Biochemist: The target is a putative lumazine-binding protein from Verrucomicrobiales, with this sequence: MRQLSALLLSMLLLSCSQASPADEDAISSFLNRYFSTWSAKDMTGYSGCFHPKARISFVGASGQMDSQGLTEFIHGQTLGHERSPVPMTEVPTDMKITGDERVAQAAVRWKLTKGRETVTGTDYFTLVKTGEGWKIASLVFYND

The starting design is a 64-residue minibinder: MSEEQKEFVRRLKEAAKNADREGFRKTIIEMKESGLFTKEEIVELASEQEKGTFVGSSVIDEEL

Structure prediction before any mutation:
Amino acid sequence: MRQLSALLLSMLLLSCSQASPADEDAISSFLNRYFSTWSAKDMTGYSGCFHPKARISFVGASGQMDSQGLTEFIHGQTLGHERSPVPMTEVPTDMKITGDERVAQAAVRWKLTKGRETVTGTDYFTLVKTGEGWKIASLVFYND
Amino acid sequence: MSEEQKEFVRRLKEAAKNADREGFRKTIIEMKESGLFTKEEIVELASEQEKGTFVGSSVIDEEL
């Protein structure tokens, strides 16, 4: 009786501290769409992954930070695709998701391929649940 | 490329690596003023050095 009560309480506390399986699946699917829209040069779909008030920040090797609003960030990403002589793809290689039904965070390892060249790095997302589904409120990232 | 041209490319890479948007901009302006590059060469070289960081992508458009 007491062992069962302690186990049930532990399972309840874990459920309260973690995204539900359904929310975690939705966030994982959303993050896969984030990467696939960028890789497909679907910049409308890519931009739609972000909350309109999103901030996007690159963390430099010296600890400096470059921060942009959504419009400037999307423009820069679009130019990057337009200027590349070869297709660029970016895929997730690991995802760690935490949070609840209102706000979640994800640490996502990624691999960018440009012809024979690769770059790896990490995206740290803060996501918010909206009436239109999950949206990126903040992206902080670095490359290796 | 000349050693002077290589130094500009190194400066672009260092600025991008360090999230230094204004250093990236300054370097592009100096490359333009040097007369050592065509506009198209600056766009290509700067785009290559910011790859993976995306620092200064809009700067290239603004200055060139």

How does it sit on the target?

Structural biologist: All the structures and outcomes here are computed predictions, untested by experiment. On one side, binder Ala19 rests against target Phe58, Gln64 and Met65, binder Lys17 shares a backbone hydrogen bond with target Ala61, and binder Arg21 forms salt bridges with target Asp66 and Glu72. In a binder loop, Thr53 touches target Phe58, while Phe54 meets target Trp38 and Gln77. The binder's fourth helix then lies along the target helix running from Glu72 to Arg83.

Biochemist: Where does the design with binder mutations Lys51 to Gln and Ser58 to Pro land relative to the start?

Structural biologist: Above it in predicted binding, so it becomes the running best. Loop residue 51 trades a salt bridge with target Glu117 for a backbone hydrogen bond to target Asn143. Serine hardly reaches the target helix, whereas proline sits against its His75 and Gly76. Closer nonpolar contact may help, though either mutation could be responsible.

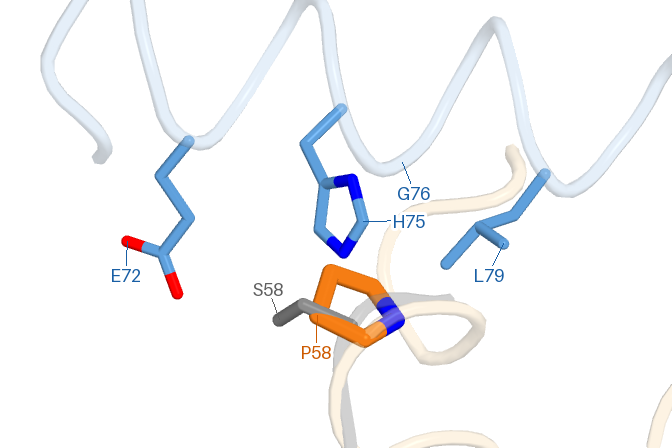
Ser58 to Pro, with the old side chain gray, the new one orange, and target Glu72, His75, Gly76 and Leu79 blue. Here and below, any dashes link polar atoms that lie close in one sampled model; some don't hold up in repeat predictions, and the text doesn't count them.

Biochemist: Is it a worse binder after Gln51 to Glu, Pro58 to Leu and Asp61 to Glu?

Structural biologist: No, it is predicted to bind better, and all three carry forward. Glu51 keeps the backbone bond, and Leu58 extends the packing to target Glu72. Further along the fourth helix, residue 61 gives up a salt bridge with target Arg83 to lie against target His75 and hydrogen-bond to it, still touching Leu79. The longer side chains plausibly cover this helix better.

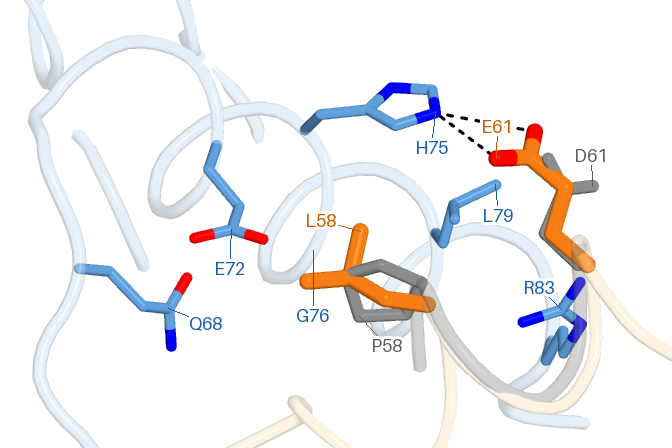
Pro58 to Leu and Asp61 to Glu, beside target Glu72, His75, Leu79 and Arg83.

Biochemist: With Phe54 to Asp and Leu58 to Gln, does it bind more tightly than the running best?

Structural biologist: No, predicted binding is far weaker. Phe54 lies against target Trp38, Gln77, Gly80 and Met88; aspartate instead hydrogen-bonds to target Gln68 and Gln77. Gln58 bonds to the backbone of target Glu72 but leaves His75 and Gly76. Polar groups must shed water to bind, and these bonds probably cannot repay that cost and the lost packing.

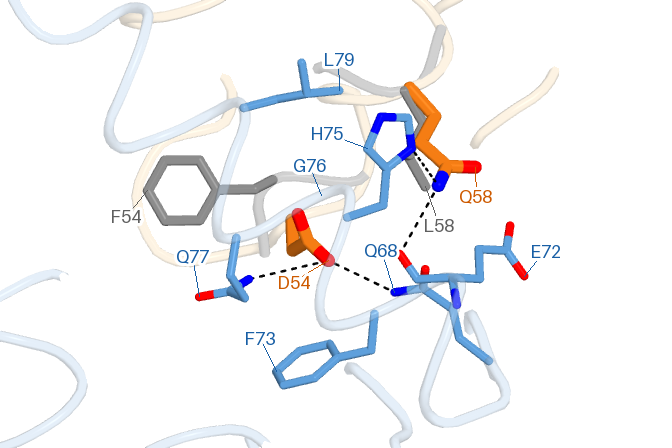
Phe54 to Asp and Leu58 to Gln, near target Gln68, Glu72 and Gln77.

Biochemist: What do Ala16 to Met, Phe54 to Leu and Leu58 to Phe do to affinity?

Structural biologist: They reduce it in the model. Residue 16, in the first helix, stays peripheral, and Leu54 keeps phenylalanine's partners. The new ring at 58 retains only target His75, which binder Glu61 stops contacting, so it may be crowding its neighbour.

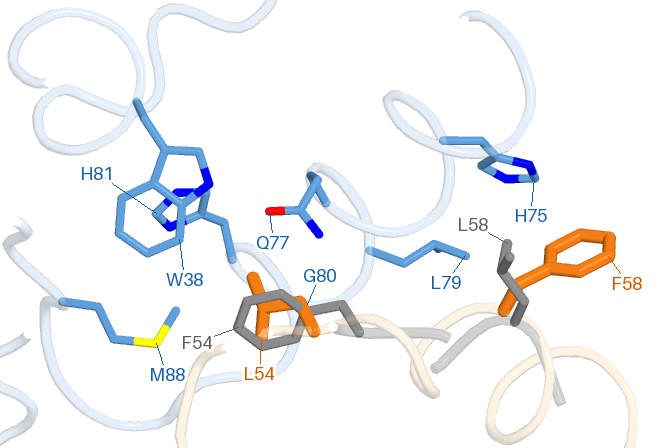
Phe54 to Leu and Leu58 to Phe, with target Trp38, His75, Gln77 and Met88.

Biochemist: Where does Arg21 to Asn with Thr53 to Leu land?

Structural biologist: Far below the running best, by prediction. In the second helix, Asn21 offers a hydrogen bond to target Asp66 in place of arginine's salt bridges. Leu53 gains packing, including target Phe73 and Phe141, but loses the backbone bond to target Gln77. The extra packing apparently cannot offset the polar losses.

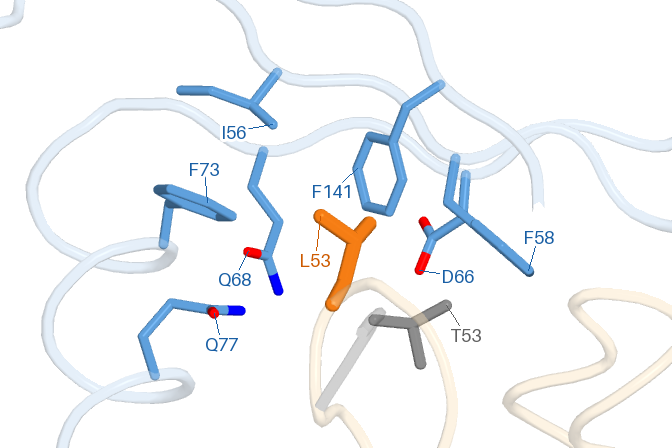
Thr53 to Leu, among target Phe58, Phe73, Gln77 and Phe141.

Biochemist: Is the binder worse after Val55 to Ile and Glu61 to Leu?

Structural biologist: Yes, it is expected to bind worse. Residue 55, in the fourth helix, touches target Asp66 either way. Leu61 loses glutamate's hold on target His75 and Leu79 and only grazes Arg83, making it the likelier cause.

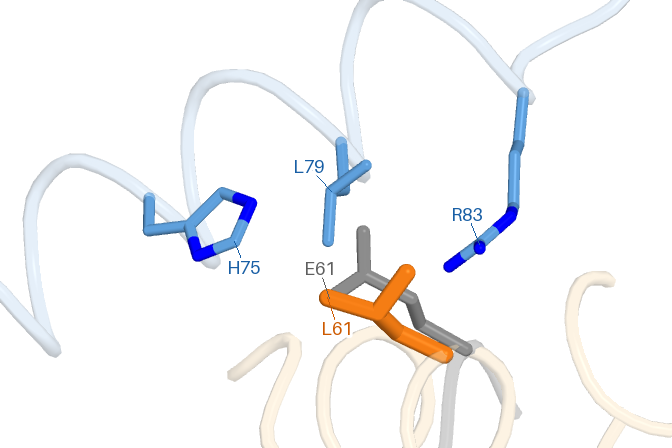
Glu61 to Leu, beside target His75, Leu79 and Arg83.

Biochemist: Do Thr53 to Lys and Glu61 to Val tighten binding?

Structural biologist: No, computed binding is much weaker. Lys53 leaves target Phe58 and reaches among Trp38, Phe73 and Phe141 to form a salt bridge with target Glu90. Placing a charge in such nonpolar surroundings may be costly even with a partner. Val61 keeps target Leu79 but loses His75, and binder Ser57 and Ile60 release target Arg83.

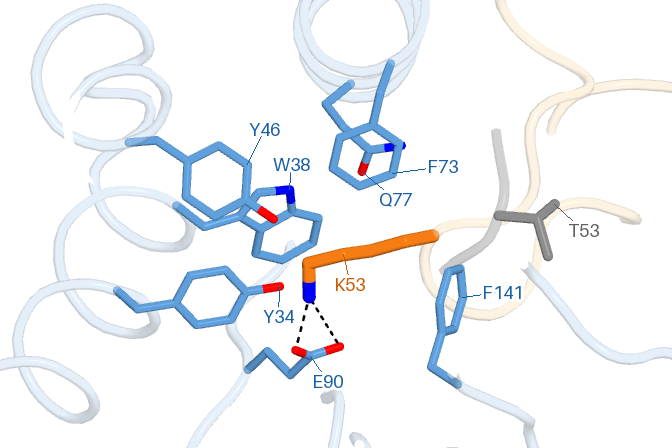
Thr53 to Lys, among target Trp38, Phe73, Glu90 and Phe141.

Biochemist: What happens to affinity with Ala16 to Val, Phe54 to His and Ser57 to Tyr?

Structural biologist: Predicted affinity falls. Val16 remains marginal. His54 moves from the target's Trp38 patch toward its Phe58, Phe73 and Phe141, hydrogen-bonding with target Asp66 and Gln68. In the fourth helix, Tyr57 keeps the backbone bond to target Arg83 but swaps Leu79 for Gly76 and Gly80. These contacts don't readily explain the decline.

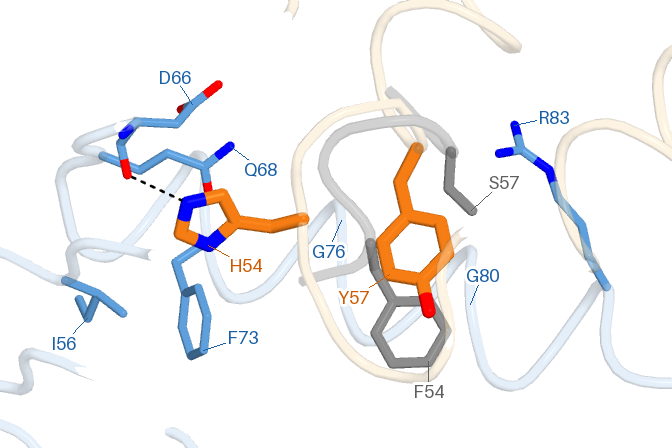
Phe54 to His and Ser57 to Tyr, with target Asp66, Gln68, Phe73 and Arg83.

Biochemist: Where do Glu51 to Gln and Phe54 to Ile put the design?

Structural biologist: On par in the predictions, so the running best stays. Gln51 loses the backbone bond to target Asn143. Ile54 leaves the Trp38 patch for target Phe58, Phe73 and Phe141, its backbone bonding to target Gln68. The loop seems to have more than one workable arrangement.

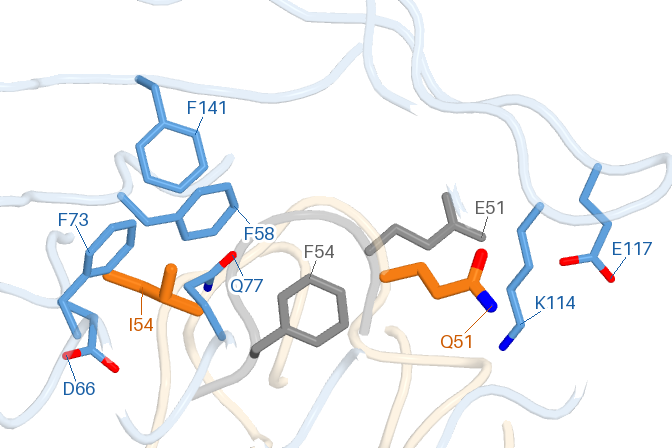
Phe54 to Ile and Glu51 to Gln, near target Phe58, Phe73, Lys114 and Phe141.

Biochemist: Is binding worse after Ser47 to Gln, Thr53 to Ile and Phe54 to Leu?

Structural biologist: Yes, the model has it worse, although Gln47 in the third helix now reaches target Arg83. The loop residues roughly exchange places: Ile53 goes to target Gln77 and Gly80, and Leu54 to target Phe58 and Phe141. Backbone bonds to target Gln77 and Asn143 disappear, perhaps outweighing a new one to Gln68.

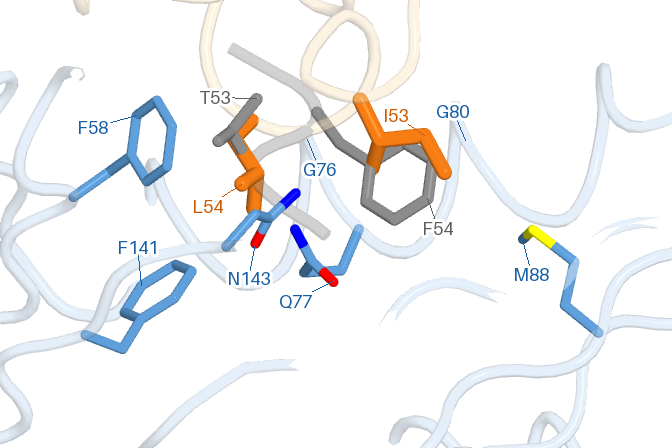
Phe54 to Leu and Thr53 to Ile, with target Phe58, Gln77, Gly80 and Phe141.

Biochemist: Does the design with Ser57 to Tyr and Ile60 to Gln bind more tightly?

Structural biologist: No, it is predicted to bind far more weakly. Ser57 touches target Leu79 and bonds through its backbone to target Arg83, against which Ile60 also rests. Neither replacement keeps a stable contact, and the binder shifts, pulling Phe54 off target Trp38. The original pair probably helps seat the fourth helix.

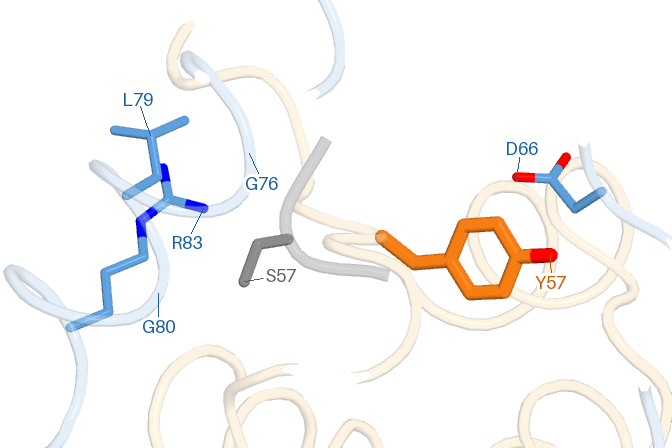
Ser57 to Tyr, with target Gly76, Leu79, Gly80 and Arg83.

Biochemist: How do Phe54 to Gln and Glu61 to Ser affect affinity?

Structural biologist: They lower the expected affinity. Of phenylalanine's partners, Gln54 keeps only target Gln77. Ser61 loses target His75 and merely brushes Leu79, presumably being too short to stand in for glutamate.

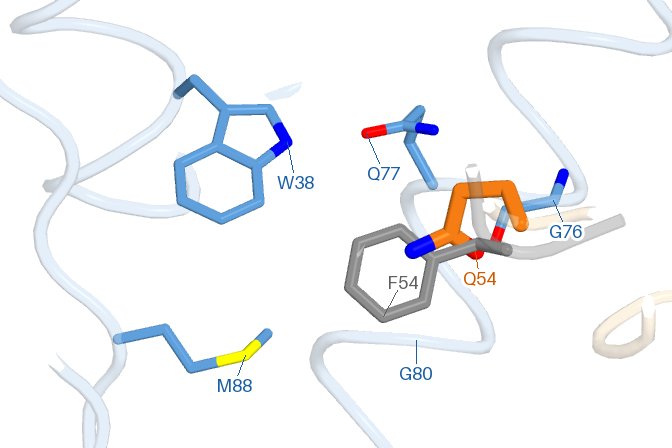
Phe54 to Gln, near target Trp38, Gln77, Gly80 and Met88.

Biochemist: Where does Asp20 to Phe with Leu58 to Val land?

Structural biologist: Far below the running best in predicted binding. The model cannot place this binder reliably, so contacts offer no explanation. Loop residue Asp20 has no lasting target contact to lose, but might support the binder's fold. Valine is shorter than leucine and generally less suited to helices.

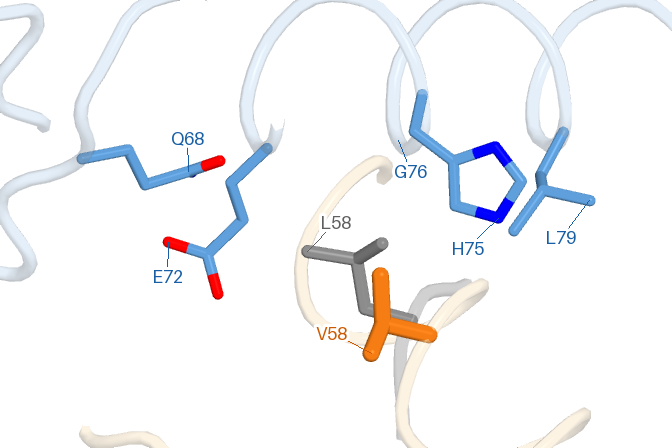
Leu58 to Val, with the variant laid onto the earlier design's pose beside target Glu72, His75 and Gly76.

Biochemist: Is it a worse binder after Lys17 to Tyr, Ala19 to Arg and Glu61 to Lys?

Structural biologist: Yes, far worse by prediction, again without a trustworthy bound arrangement. Arginine may not fit alanine's spot against target Phe58, Gln64 and Met65, and Lys61 would bring positive charge near target Arg83. Both are inferences, and Tyr17's share is unknown.

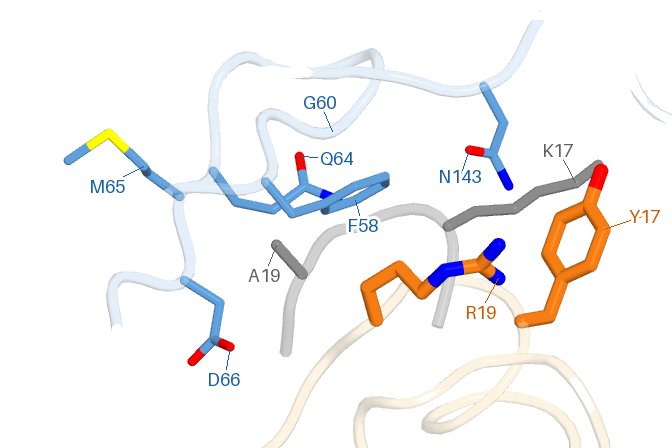
Ala19 to Arg and Lys17 to Tyr, with target Phe58, Gln64 and Met65.

Biochemist: Do Thr53 to Ile and Glu61 to His give tighter binding?

Structural biologist: No, modelled binding is essentially unchanged, and neither is kept. Ile53 exchanges target Phe58 and Gln77 for Met88, while His61 holds target Leu79 but not His75. Binder Phe54 relocates to target Ile56 and Ser57, which may compensate.

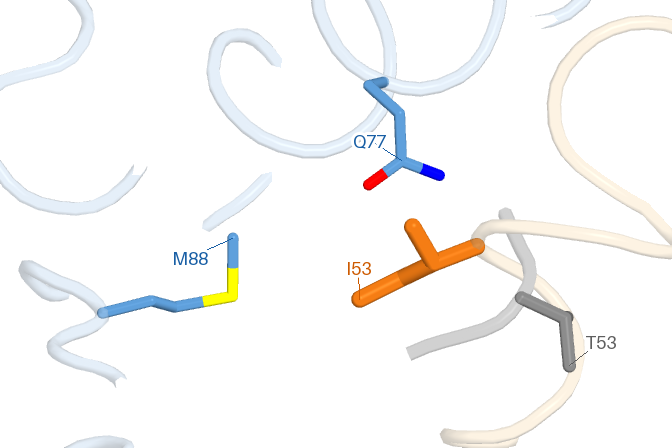
Thr53 to Ile, with the old binder laid onto the new pose near target Gln77 and Met88.

Biochemist: What do Phe54 to Gly and Val55 to Ile do to affinity?

Structural biologist: They raise predicted affinity, giving a new running best. Glycine gives up the ring's packing and scarcely meets the target, while Ile55 touches target Phe58 as well as Asp66. Glycine's flexibility may let the loop settle, and in this design binder Gly52 bonds through its backbone to target Gln77. Ile55 also appears in the lower-ranked design with Leu61, so neither mutation can take sole credit.

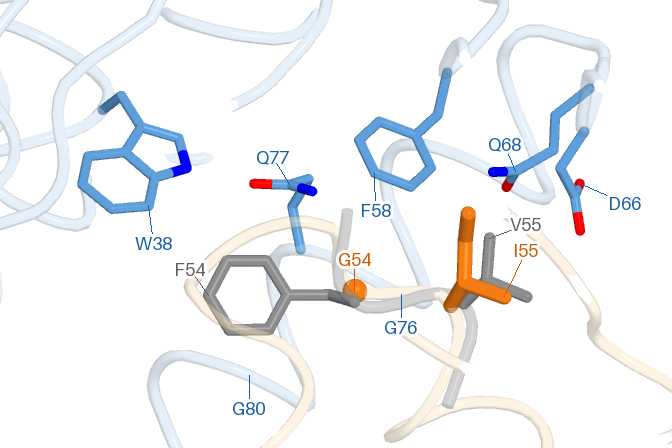
Phe54 to Gly and Val55 to Ile, with target Trp38, Phe58, Asp66 and Gln77.

Biochemist: Relative to that design, where do Thr53 to Ser, Gly54 to Leu and Ile55 to Val land?

Structural biologist: Far below, the model says. Leu54 gains broad contact, including target Phe58, Phe73 and Phe141, but Val55 hardly reaches the target. Ser53 still touches target Phe58, yet both it and Gly52 lose their backbone bonds to target Gln77. The loop's seating may matter more than added packing.

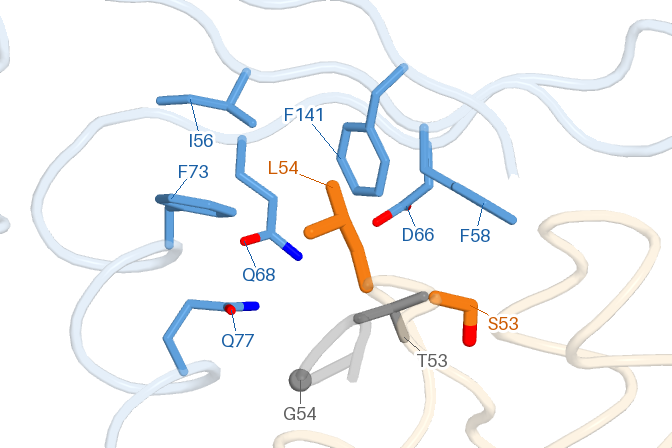
Gly54 to Leu and Thr53 to Ser, with the old binder laid onto the new pose near target Phe58, Phe73 and Gln77.

Biochemist: Is the binder worse after Gly54 to Gln and Ile55 to Thr?

Structural biologist: Yes, predicted binding is much worse. Gln54 gains contact with target Gln77 and Gly80, but Gly52 again loses its backbone bond. The smaller, more polar Thr55 gives up isoleucine's packing against target Phe58 and Asp66. Both losses could contribute.

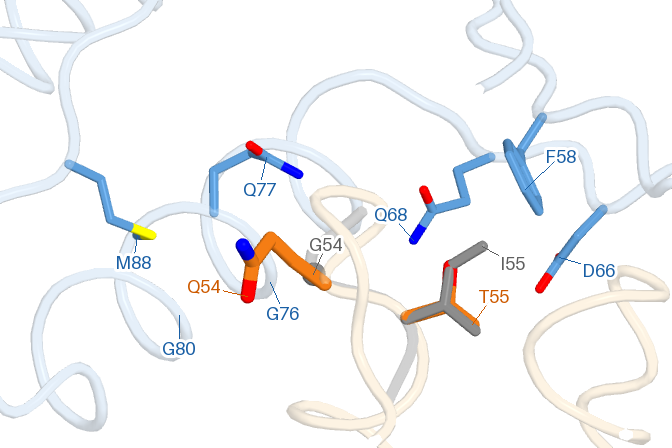
Gly54 to Gln and Ile55 to Thr, beside target Phe58, Asp66, Gln77 and Gly80.

Biochemist: With Ala19 to Phe and Leu58 to His, does it bind more tightly?

Structural biologist: No, computed binding is far weaker. Phe19 keeps target Phe58 but trades Gln64 and Met65 for Val59 and Gly60. His58 retains leucine's partners and adds hydrogen bonds to the target helix's backbone. However, binder Lys17, Glu51 and Gly52 lose their backbone bonds to the target, suggesting that the added bulk disturbs the fit.

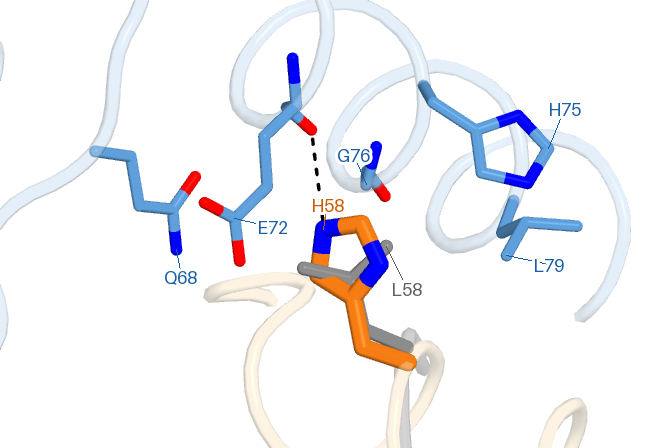
Leu58 to His, beside target Glu72, His75 and Gly76.

Biochemist: Which design is best overall?

Structural biologist: The one differing from the start by Lys51 to Glu, Phe54 to Gly, Val55 to Ile, Ser58 to Leu and Asp61 to Glu. It is predicted to bind far better than the start, with a confidently modelled interface.

Its sequence is: MSEEQKEFVRRLKEAAKNADREGFRKTIIEMKESGLFTKEEIVELASEQEEGTGIGSLVIEEEL

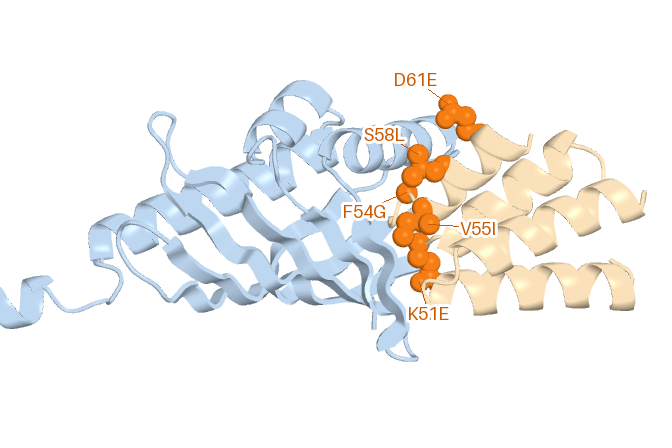
The whole final complex, with the target pale blue, the binder pale orange and side chains that differ from the start as orange spheres.

Biochemist: What does this target want from a binder?

Structural biologist: The mutations come in groups, so individual preferences are inferred. Along the target helix, the predictions favor leucine at binder position 58 against target Glu72, His75 and Gly76, and glutamate at 61 reaching target His75 and Leu79, though histidine is tolerated there in one design. Beside target Arg83, they favor a small residue at 57 and a nonpolar one at 60.

Toward the target's strands, they favor a small Ala19, a positive Arg21 for target Asp66 and Glu72, and a nonpolar Ile55 against target Phe58, paired with flexible Gly54. That arrangement keeps backbone hydrogen bonds from binder Lys17 to target Ala61, binder Glu51 to target Asn143, and binder Gly52 and Thr53 to target Gln77.

They disfavor designs with bulk at 19 or 57, no positive charge at 21, lysine at 53, or polar side chains at 54, 55 or 58. Added contacts often accompany weaker predicted binding when they come at the expense of those backbone bonds.